Client: An arginine ends a helix, just after two leucines, in my target, a polymerase beta nucleotidyltransferase domain-containing protein from the TACK group.

The target sequence: MSEERYRYYTMSEEERKKVLDRLREILAKHGVELAIVFGSFTYAEEFRDIDIAVYSKKMTFQDLLRLGVDLELELGLPVDVAPLDQLPPRFRLNVLLRGIVLLEKPGLYECLYMQTQDELMQAETSTKRQRLTDTLRV

The starting nanobody: QVQLVESGGGLVQAEGSLRLSCLVSGDTFSLTNMGWYRQAPGKQREFVARIVNPTTQIYADSVRGRFTISKDNSKKTLYLQMGSLQPEDTAVYYCRLDGVGFYWGQGTQVTVSS

In silico complex, binder last:
């Protein structure tokens, strides 16, 4: 398979700040209401791409895919855009807690955080019932 | 050239209180989004509290109601007021600046004795 799809990038902190500033500018022009950068770009010496979770009431999944292409063209770096509210809840919680918030419509971060906690509580309850059922099938 | 210096840790009795401070030196656009994390021996670093723009405060369930995060932009300082401390709160506490994700402090030890 192509080595270009697994290319690793190295950037200084100053260069990454400039990328974050550019991302913020572009995302705001597209009407993104919450954007969080996560993954290796935020903490690793090397990264393969820039992972961004976004939320927008007006953008469809197809709009997010097109946004990812537009961002990559503007930056010259691979960008993966994911719908924040459609991520698995435990993964979404990690993004909310550890990611770099680029922009936020007031109140939206907390709303999604509380929704994520509710989803995790429901998933935990279902898992406990499944484990009890599996135990009884011995 | 951003530096984060935590202080205020120490040994405290259960049910006691401590106030952690995190002084930020250098220029950064991320002062409005900051948080506290902690790492107990043999465990992964975990989220404690976060301030998100403009003044939204988010807490881990284990500390909600006992801990209060705040910041003073004029002093470039993030605070964590910890009350009703329990032995399970024993950890190295780190502050984090939300910008390019390389801005962690060195940590301050909090030890809660029974």
């Amino acid at each position: 398979m192509s080595e270009e799809r697994y290319r690793y990038y190295t950037m200084s902190e100053e260069e990454r700040k400039k990328v974050l500033d550019r991302l913020r500018e572009i995302l705001a022009k597209h009407g993104v209401e919450l954007a969080i950068v996560f993954g290796s770009f935020t903490y690793a010496e090397e990264f393969r791409d820039i992972d961004i979770a976004v939320y927008s009431k007006k953008m469809t999944f197809q709009d997010l895919l097109r946004l990812g292409v537009d961002l990559e063209l503007e930056l010259g770096l691979p960008v993966d855009v994911a719908p924040l509210d459609q991520l698995p809840p435990r993964f979404r919680l990690n993004v909310l807690l550890r990611g770099i918030v680029l922009l936020e419509k007031p109140g939206l971060y907390e709303c999604l955080y509380m929704q994520t906690q509710d989803e995790l509580m429901q998933a935990e309850t279902s898992t406990k019932r499944q484990r009890l059922t599996d135990t009884l099938r011995v | 050239q951003v530096q984060l210096v935590e202080s205020g840790g120490g040994l405290v009795q259960a049910e006691g209180s401590l106030r952690l401070s995190c002084l930020v030196s250098g220029d950064t656009f991320s002062l409005t989004n900051m948080g506290w994390y902690r790492q107990a021996p043999g465990k992964q670093r975990e989220f404690v509290a976060r301030i998100v723009n403009p003044t939204t405060q988010i807490y881990a369930d284990s500390v909600r109601g006992r801990f209060t995060i705040s910041k003073d932009n004029s002093k470039k300082t993030l605070y964590l007021q910890m009350g009703s401390l329990q032995p399970e709160d024993t950890a190295v506490y780190y502050c984090r600046l939300d910008g390019v994700g390389f801005y962690w402090g060195q940590g301050t030890q909090v030890t809660v004795s029974s």

Consultant: Structures and binding effects here are all computed predictions, not experimental measurements. Numbering runs sequentially along each chain, without an antibody scheme.

Client: Does F29Q/N53Q/I58F/G101M in the binder favour binding or disfavour it?

Consultant: It is predicted to disfavour it, so the start remains the current lead. Neither design has a reliable placement, so contacts cannot explain why.

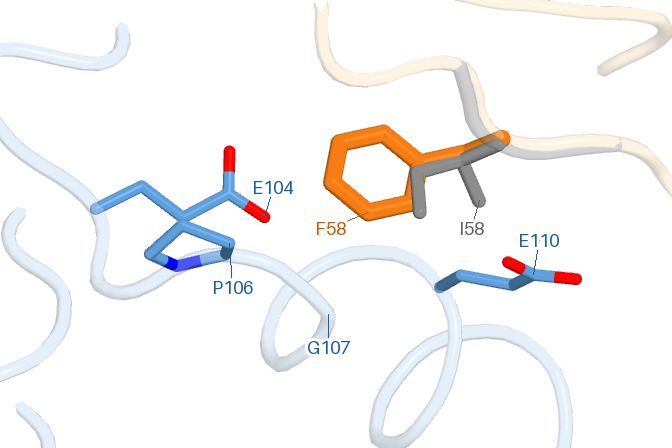
I58F near target E104 and E110, the old binder laid onto the new pose, with the old side chain gray, the new orange and target residues blue. Each close-up shows one of several predicted models, with close polar atoms joined by dashes; the discussion ignores those that don't recur across predictions.

Client: Were the binder to carry G101R/F102W, how would it fare?

Consultant: Likely better, and this becomes the current lead. A definite pose emerges. In CDR3, R101 forms a salt bridge with target E13 and rests against target T42. Binder W102 lies against target T42, Y43, R98 and I100, hydrogen-bonds to that arginine's backbone, and pairs backbone to backbone with the threonine. Either change could account for the gain.

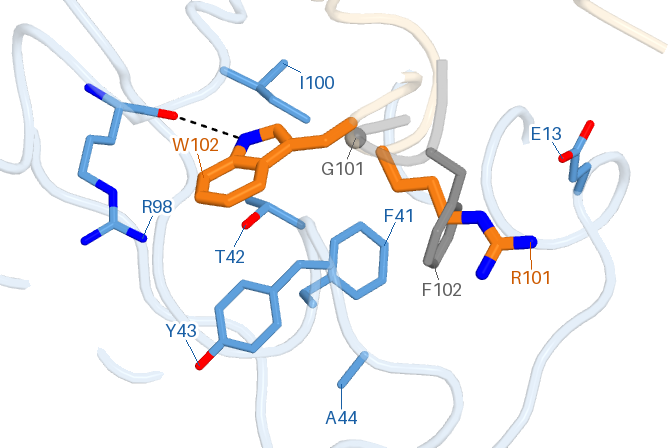
G101R/F102W with target E13, T42, Y43, R98 and I100.

Client: What is the expected outcome of Y59F/Y103M?

Consultant: Binding is likely much impaired, with no settled pose. In the lead, binder Y59 bonds to target Y113 through its backbone, which phenylalanine could also do. Binder Y103 touches and hydrogen-bonds to target E13, so losing its ring and hydroxyl is the more natural suspect.

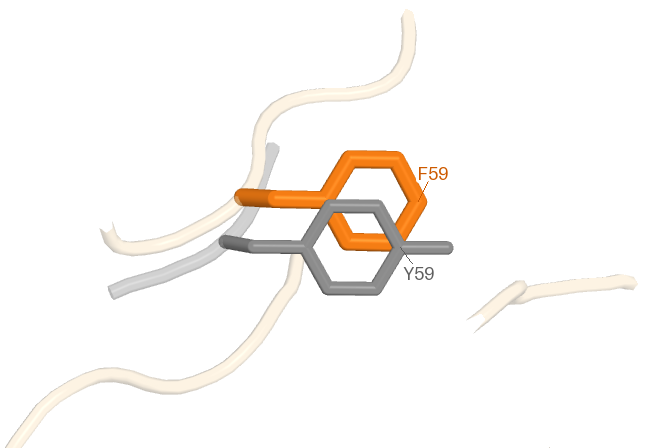
Y59F, with no target residue near enough to draw.

Client: Does D27E/F29Y/R50W/I58P help or hurt?

Consultant: It hurts predicted binding greatly, leaving the placement uncertain. Binder D27 and F29 have no steady contacts to lose. In CDR2, however, R50 bonds to the backbone of target L96, L97 and G99, and I58 leans on target Y109 and Y113. Tryptophan probably cannot reproduce those bonds, and proline may distort the chain.

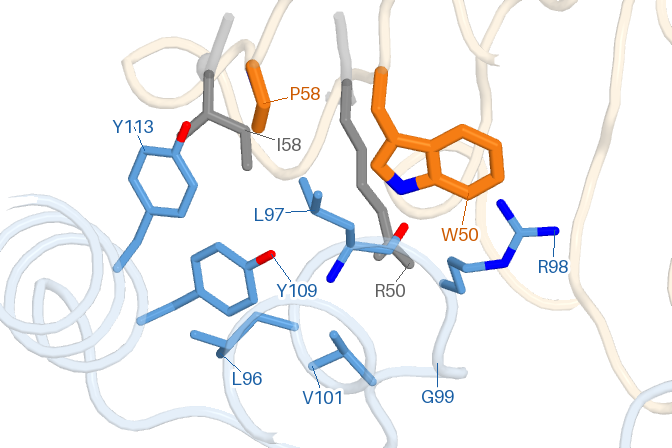
R50W/I58P with target L96, L97, G99, Y109 and Y113.

Client: How would R50K/G99S fare?

Consultant: Likely on par with the current lead, which stays. Binder K50 keeps arginine's backbone bonds, suggesting that either long, positive donor serves. Serine, like the glycine it replaces, only grazes target L20 and I100. Elsewhere, binder R96 gains a bond to the target L97 backbone, while binder R101 leaves target T42.

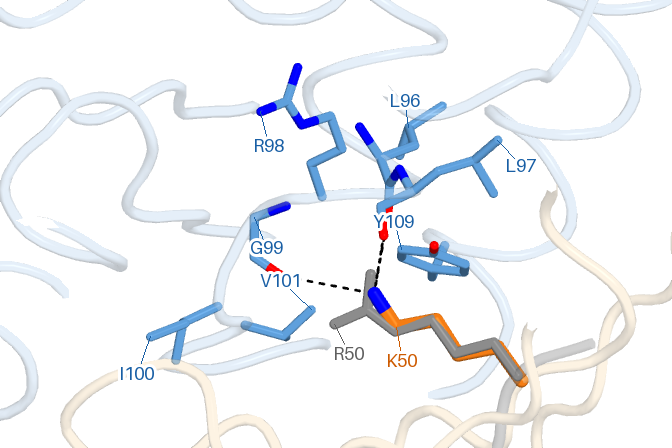
R50K with target L96, L97 and G99.

Client: What should I expect from D98F?

Consultant: Likely much weaker binding. Binder D98 in CDR3 sits against target I100, and with phenylalanine no dependable pose remains. Despite that hydrophobic neighbour, the position may need a small or negative side chain.

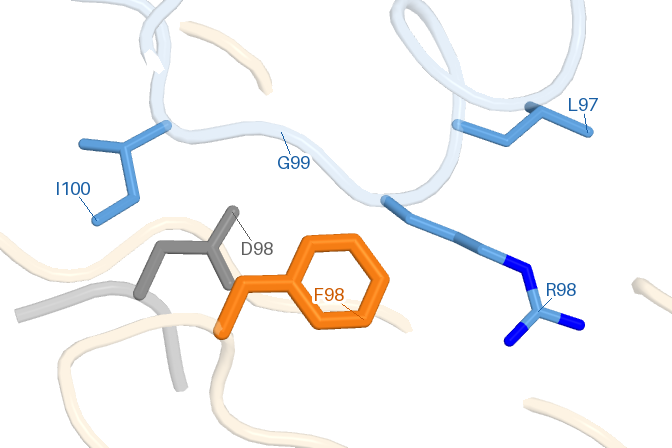
D98F with target R98, G99 and I100.

Client: Does Y59R/R96Y/G99N/Y103R favour binding?

Consultant: The prediction is that it disfavours it, and the pose is unresolved. Binder R96 lies along target R98 and bonds to its backbone, a job tyrosine may do poorly. The mutant also replaces binder Y103, a partner of target E13, so blame cannot be assigned.

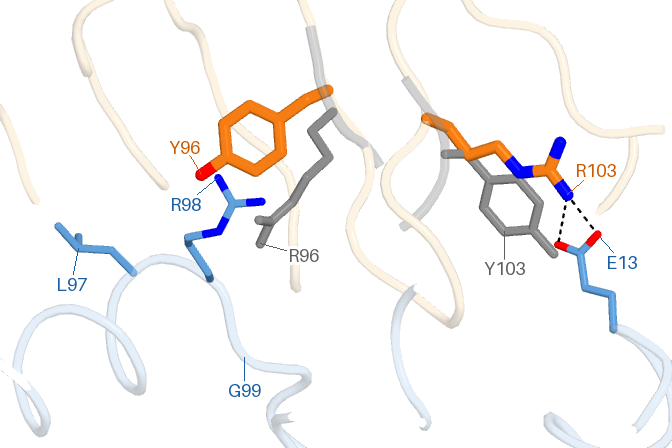
R96Y/Y103R with target E13 and R98.

Client: Were the binder to carry N53Q/R96W/V100N/W102E, how would it do?

Consultant: Likely far worse, without a clear placement. In the lead, binder N53 bonds to target E104, and binder V100 nestles among target E13, R16, K17 and L20. Asparagine probably suits their carbon-rich portions less well than valine, and the side-chain contacts of binder R96 and W102 are also at risk.

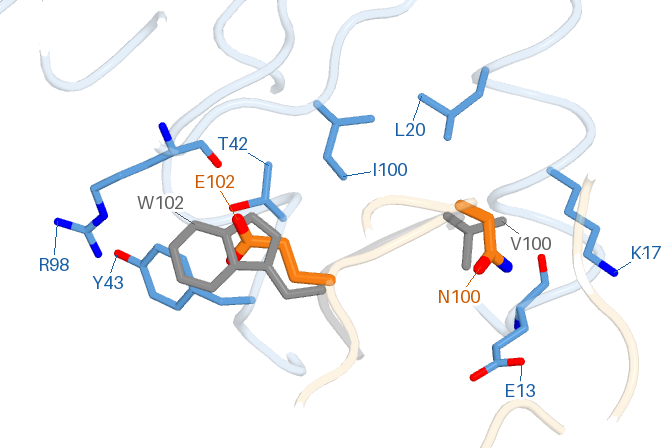
V100N/W102E laid onto the earlier pose, with target K17, L20, T42 and Y43.

Client: What is the outlook for D27M/Y59P/R96Q/Y103I?

Consultant: Binding is likely severely impaired, and no pose is convincing. Proline lacks an amide hydrogen, which could break binder Y59's backbone bond to target Y113. Glutamine and isoleucine may also forfeit the bonds to target R98 and E13.

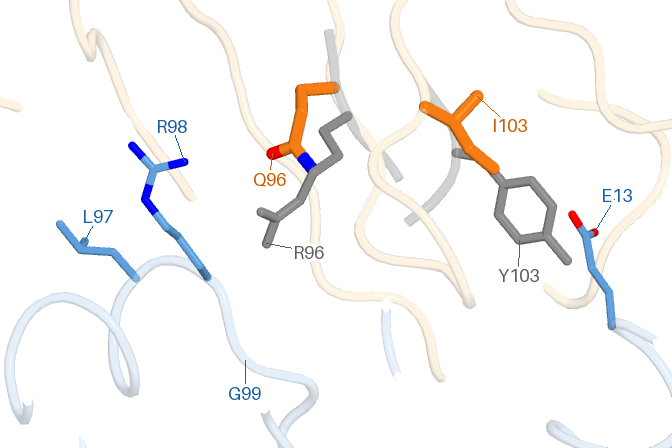
R96Q/Y103I with target E13 and R98.

Client: Is D27Q/R50L/I58V/Y103N favourable or unfavourable?

Consultant: Strongly unfavourable, as modelled, with the docking in doubt. Leucine's side chain cannot donate binder R50's bonds to the target backbone, and asparagine may fall short of target E13. Valine's own effect cannot be separated out.

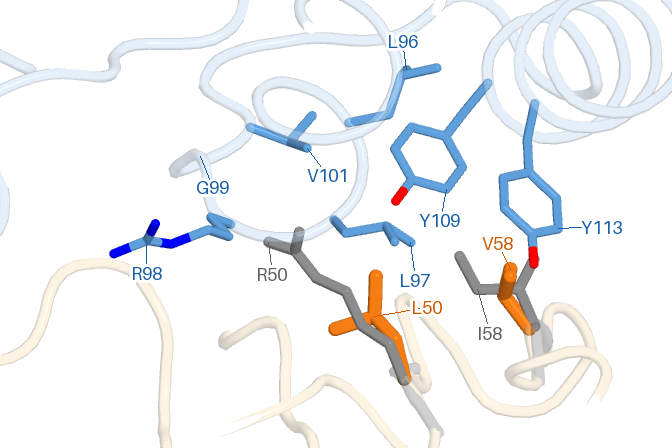
R50L/I58V laid onto the earlier pose, with target L96, L97, Y109 and Y113.

Client: How would I58V/Y59V/R96D/D98E compare with the current lead?

Consultant: Likely worse, with no trustworthy pose. Aspartate cannot donate the hydrogen bond that binder R96 offers the backbone of target R98, and glutamate may crowd target I100. The valines meanwhile alter the stretch facing target Y113.

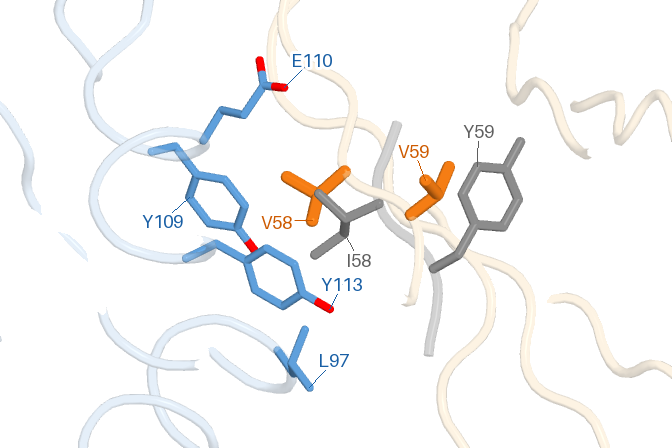
I58V/Y59V with target Y109, E110 and Y113.

Client: What is predicted for D98M?

Consultant: Likely impaired binding. The contact with target I100 gives way to an uncertain placement. Flexible methionine and rigid phenylalanine both lose here, which suggests that aspartate's size or charge matters.

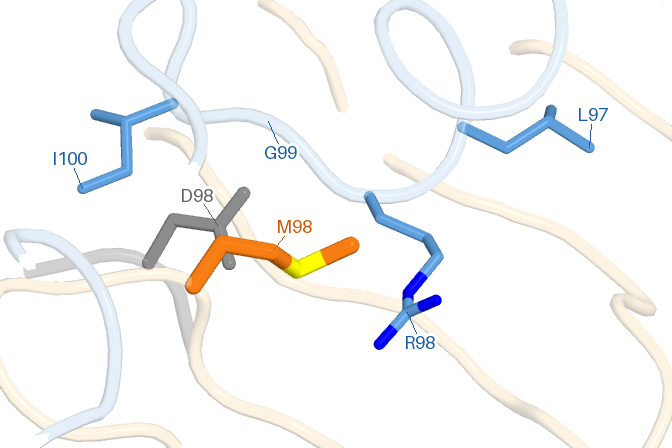
D98M with target G99 and I100.

Client: Does D27W/N33M/R50D/W102Q help binding or hinder it?

Consultant: It is expected to hinder it greatly, and the pose becomes indefinite. Binder N33 only brushes target V101, whereas binder R50 and W102 have broad contacts. An acid facing the target's backbone carbonyls makes R50D a plausible culprit, though it is not isolated.

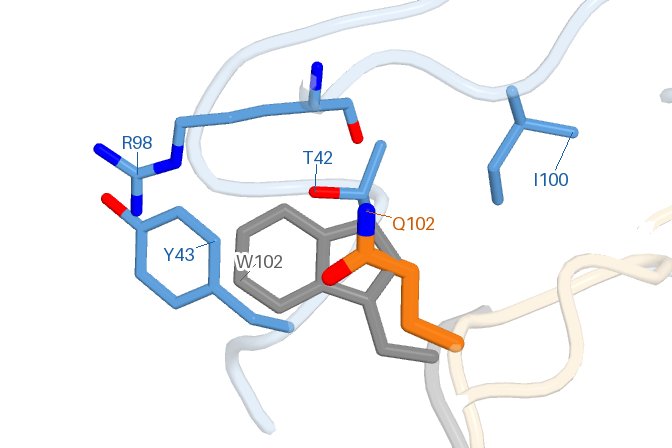
W102Q laid onto the earlier pose, with target T42, Y43, R98 and I100.

Client: How would the binder fare with R101W?

Consultant: Likely worse. Tryptophan cannot form arginine's salt bridge with target E13, and the mutant has no secure placement. Lost charge, added bulk or both may be responsible.

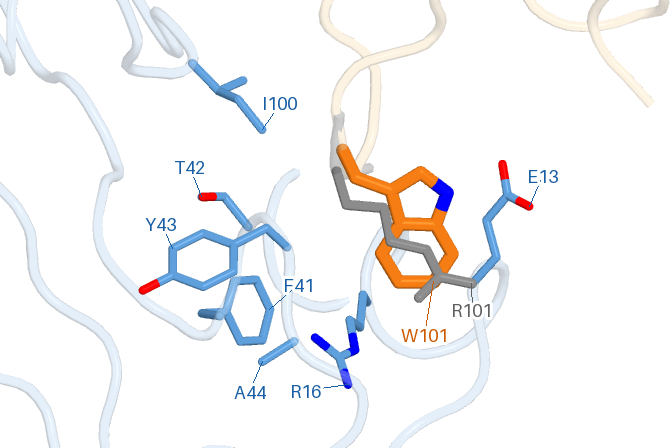
R101W with target E13 and T42.

Client: Give me the expected outcome of N33R/R96W/D98L/R101S.

Consultant: Likely greatly impaired, with no clear pose. It removes the binder arginines engaging target R98 and E13, and again swaps the aspartate beside target I100 for a hydrophobe. Any of these could contribute.

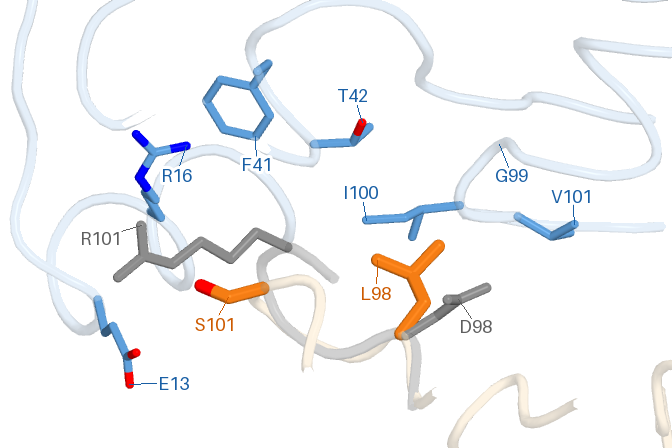
D98L/R101S laid onto the earlier pose, with target E13, T42 and I100.

Client: Does I58V alone favour binding or disfavour it?

Consultant: It is predicted to favour it, and joins the current lead. Valine rests on target Y109 and Y113 just as isoleucine does, so the contacts do not explain the gain. The earlier mutants containing it probably suffer from their other changes.

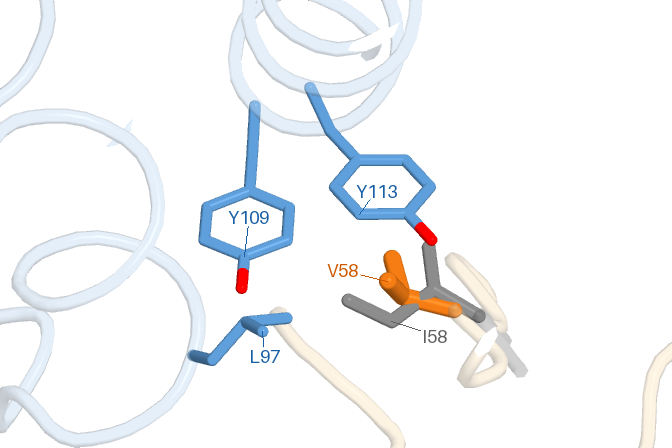
I58V with target L97, Y109 and Y113.

Client: Were this lead to carry S30D/Q57R/G99Y/W102A, how would it fare?

Consultant: Likely far better, and all four changes carry forward. Binder Y99 lies against target K17, plausibly ring against carbon chain, where glycine only skims target L20 and I100. Binder A102 gives up tryptophan's side-chain contacts but keeps the backbone pairing with target T42, so the large ring appears dispensable here. Binder R57 newly grazes target E110, and position 30 still has no steady partner.

Elsewhere, binder N33 settles against target V101, binder F47 meets target Y113, and binder R50 bonds to target Y109. Binder R101 loses its bridge to target E13, and binder F29 a contact with target K17. No single change can claim the gain.

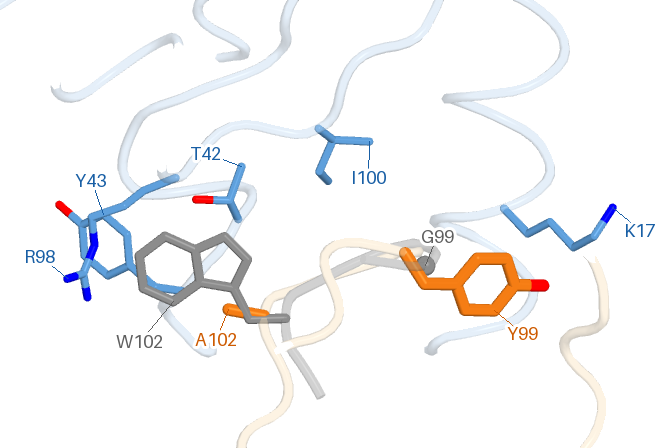
G99Y/W102A with target K17, T42, Y43 and I100.

Client: What is expected of D98N/V100I/R101F/Y103W?

Consultant: Likely much poorer binding, with an unreliable pose. In the current lead, R101 pairs with target E45, which phenylalanine cannot do. The other changes may disturb the fit against target G99, I100 and the helix bearing E13.

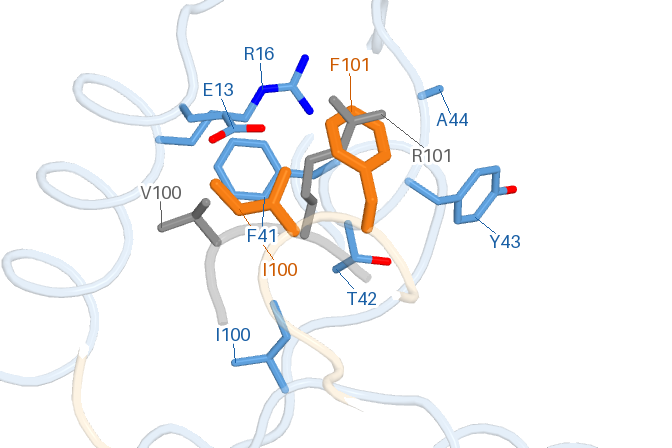
V100I/R101F with target E13, R16 and T42.

Client: Which design is best overall?

Consultant: The one carrying S30D/Q57R/I58V/G99Y/G101R/F102A, predicted to bind far better than the start, with a confidently modelled interface.

Its sequence: QVQLVESGGGLVQAEGSLRLSCLVSGDTFDLTNMGWYRQAPGKQREFVARIVNPTTRVYADSVRGRFTISKDNSKKTLYLQMGSLQPEDTAVYYCRLDYVRAYWGQGTQVTVSS

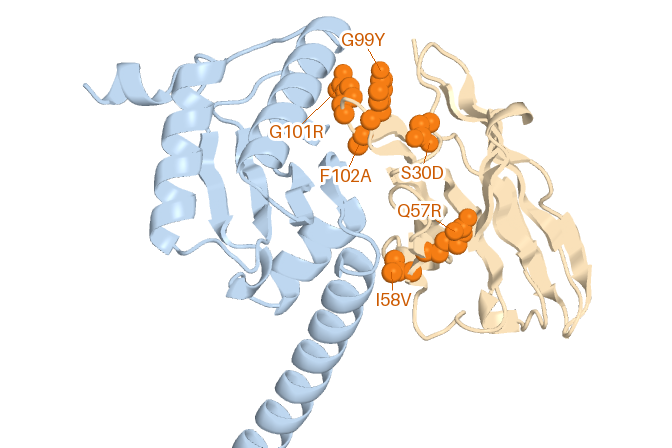
The final complex, target pale blue and binder pale orange, with side chains that differ from the start as orange spheres.

Client: What does this target want from a binder?

Consultant: The predictions favour hydrogen-bond donors along the target backbone from L96 to V101. The binder supplies N33, Y37, R96 and R50, where lysine also seems to serve. Target Y109 and Y113 take hydrophobic partners, including binder F47, V52 and position 58, where valine is preferred to isoleucine.

In CDR3, the favoured pattern is aspartate at 98, tyrosine at 99 against target K17, valine at 100 against the same helix, arginine at 101 near a target glutamate, and tyrosine at 103 bonding to target E13. Binder position 102 offers its backbone to target T42 and can be small, at least alongside the accompanying changes.

The predictions argue against large hydrophobes at binder 98 and tryptophan at 101. Less directly, since the evidence comes from combined changes, they discourage removing the positive charge at binder 50 or replacing binder R96, V100 or Y103.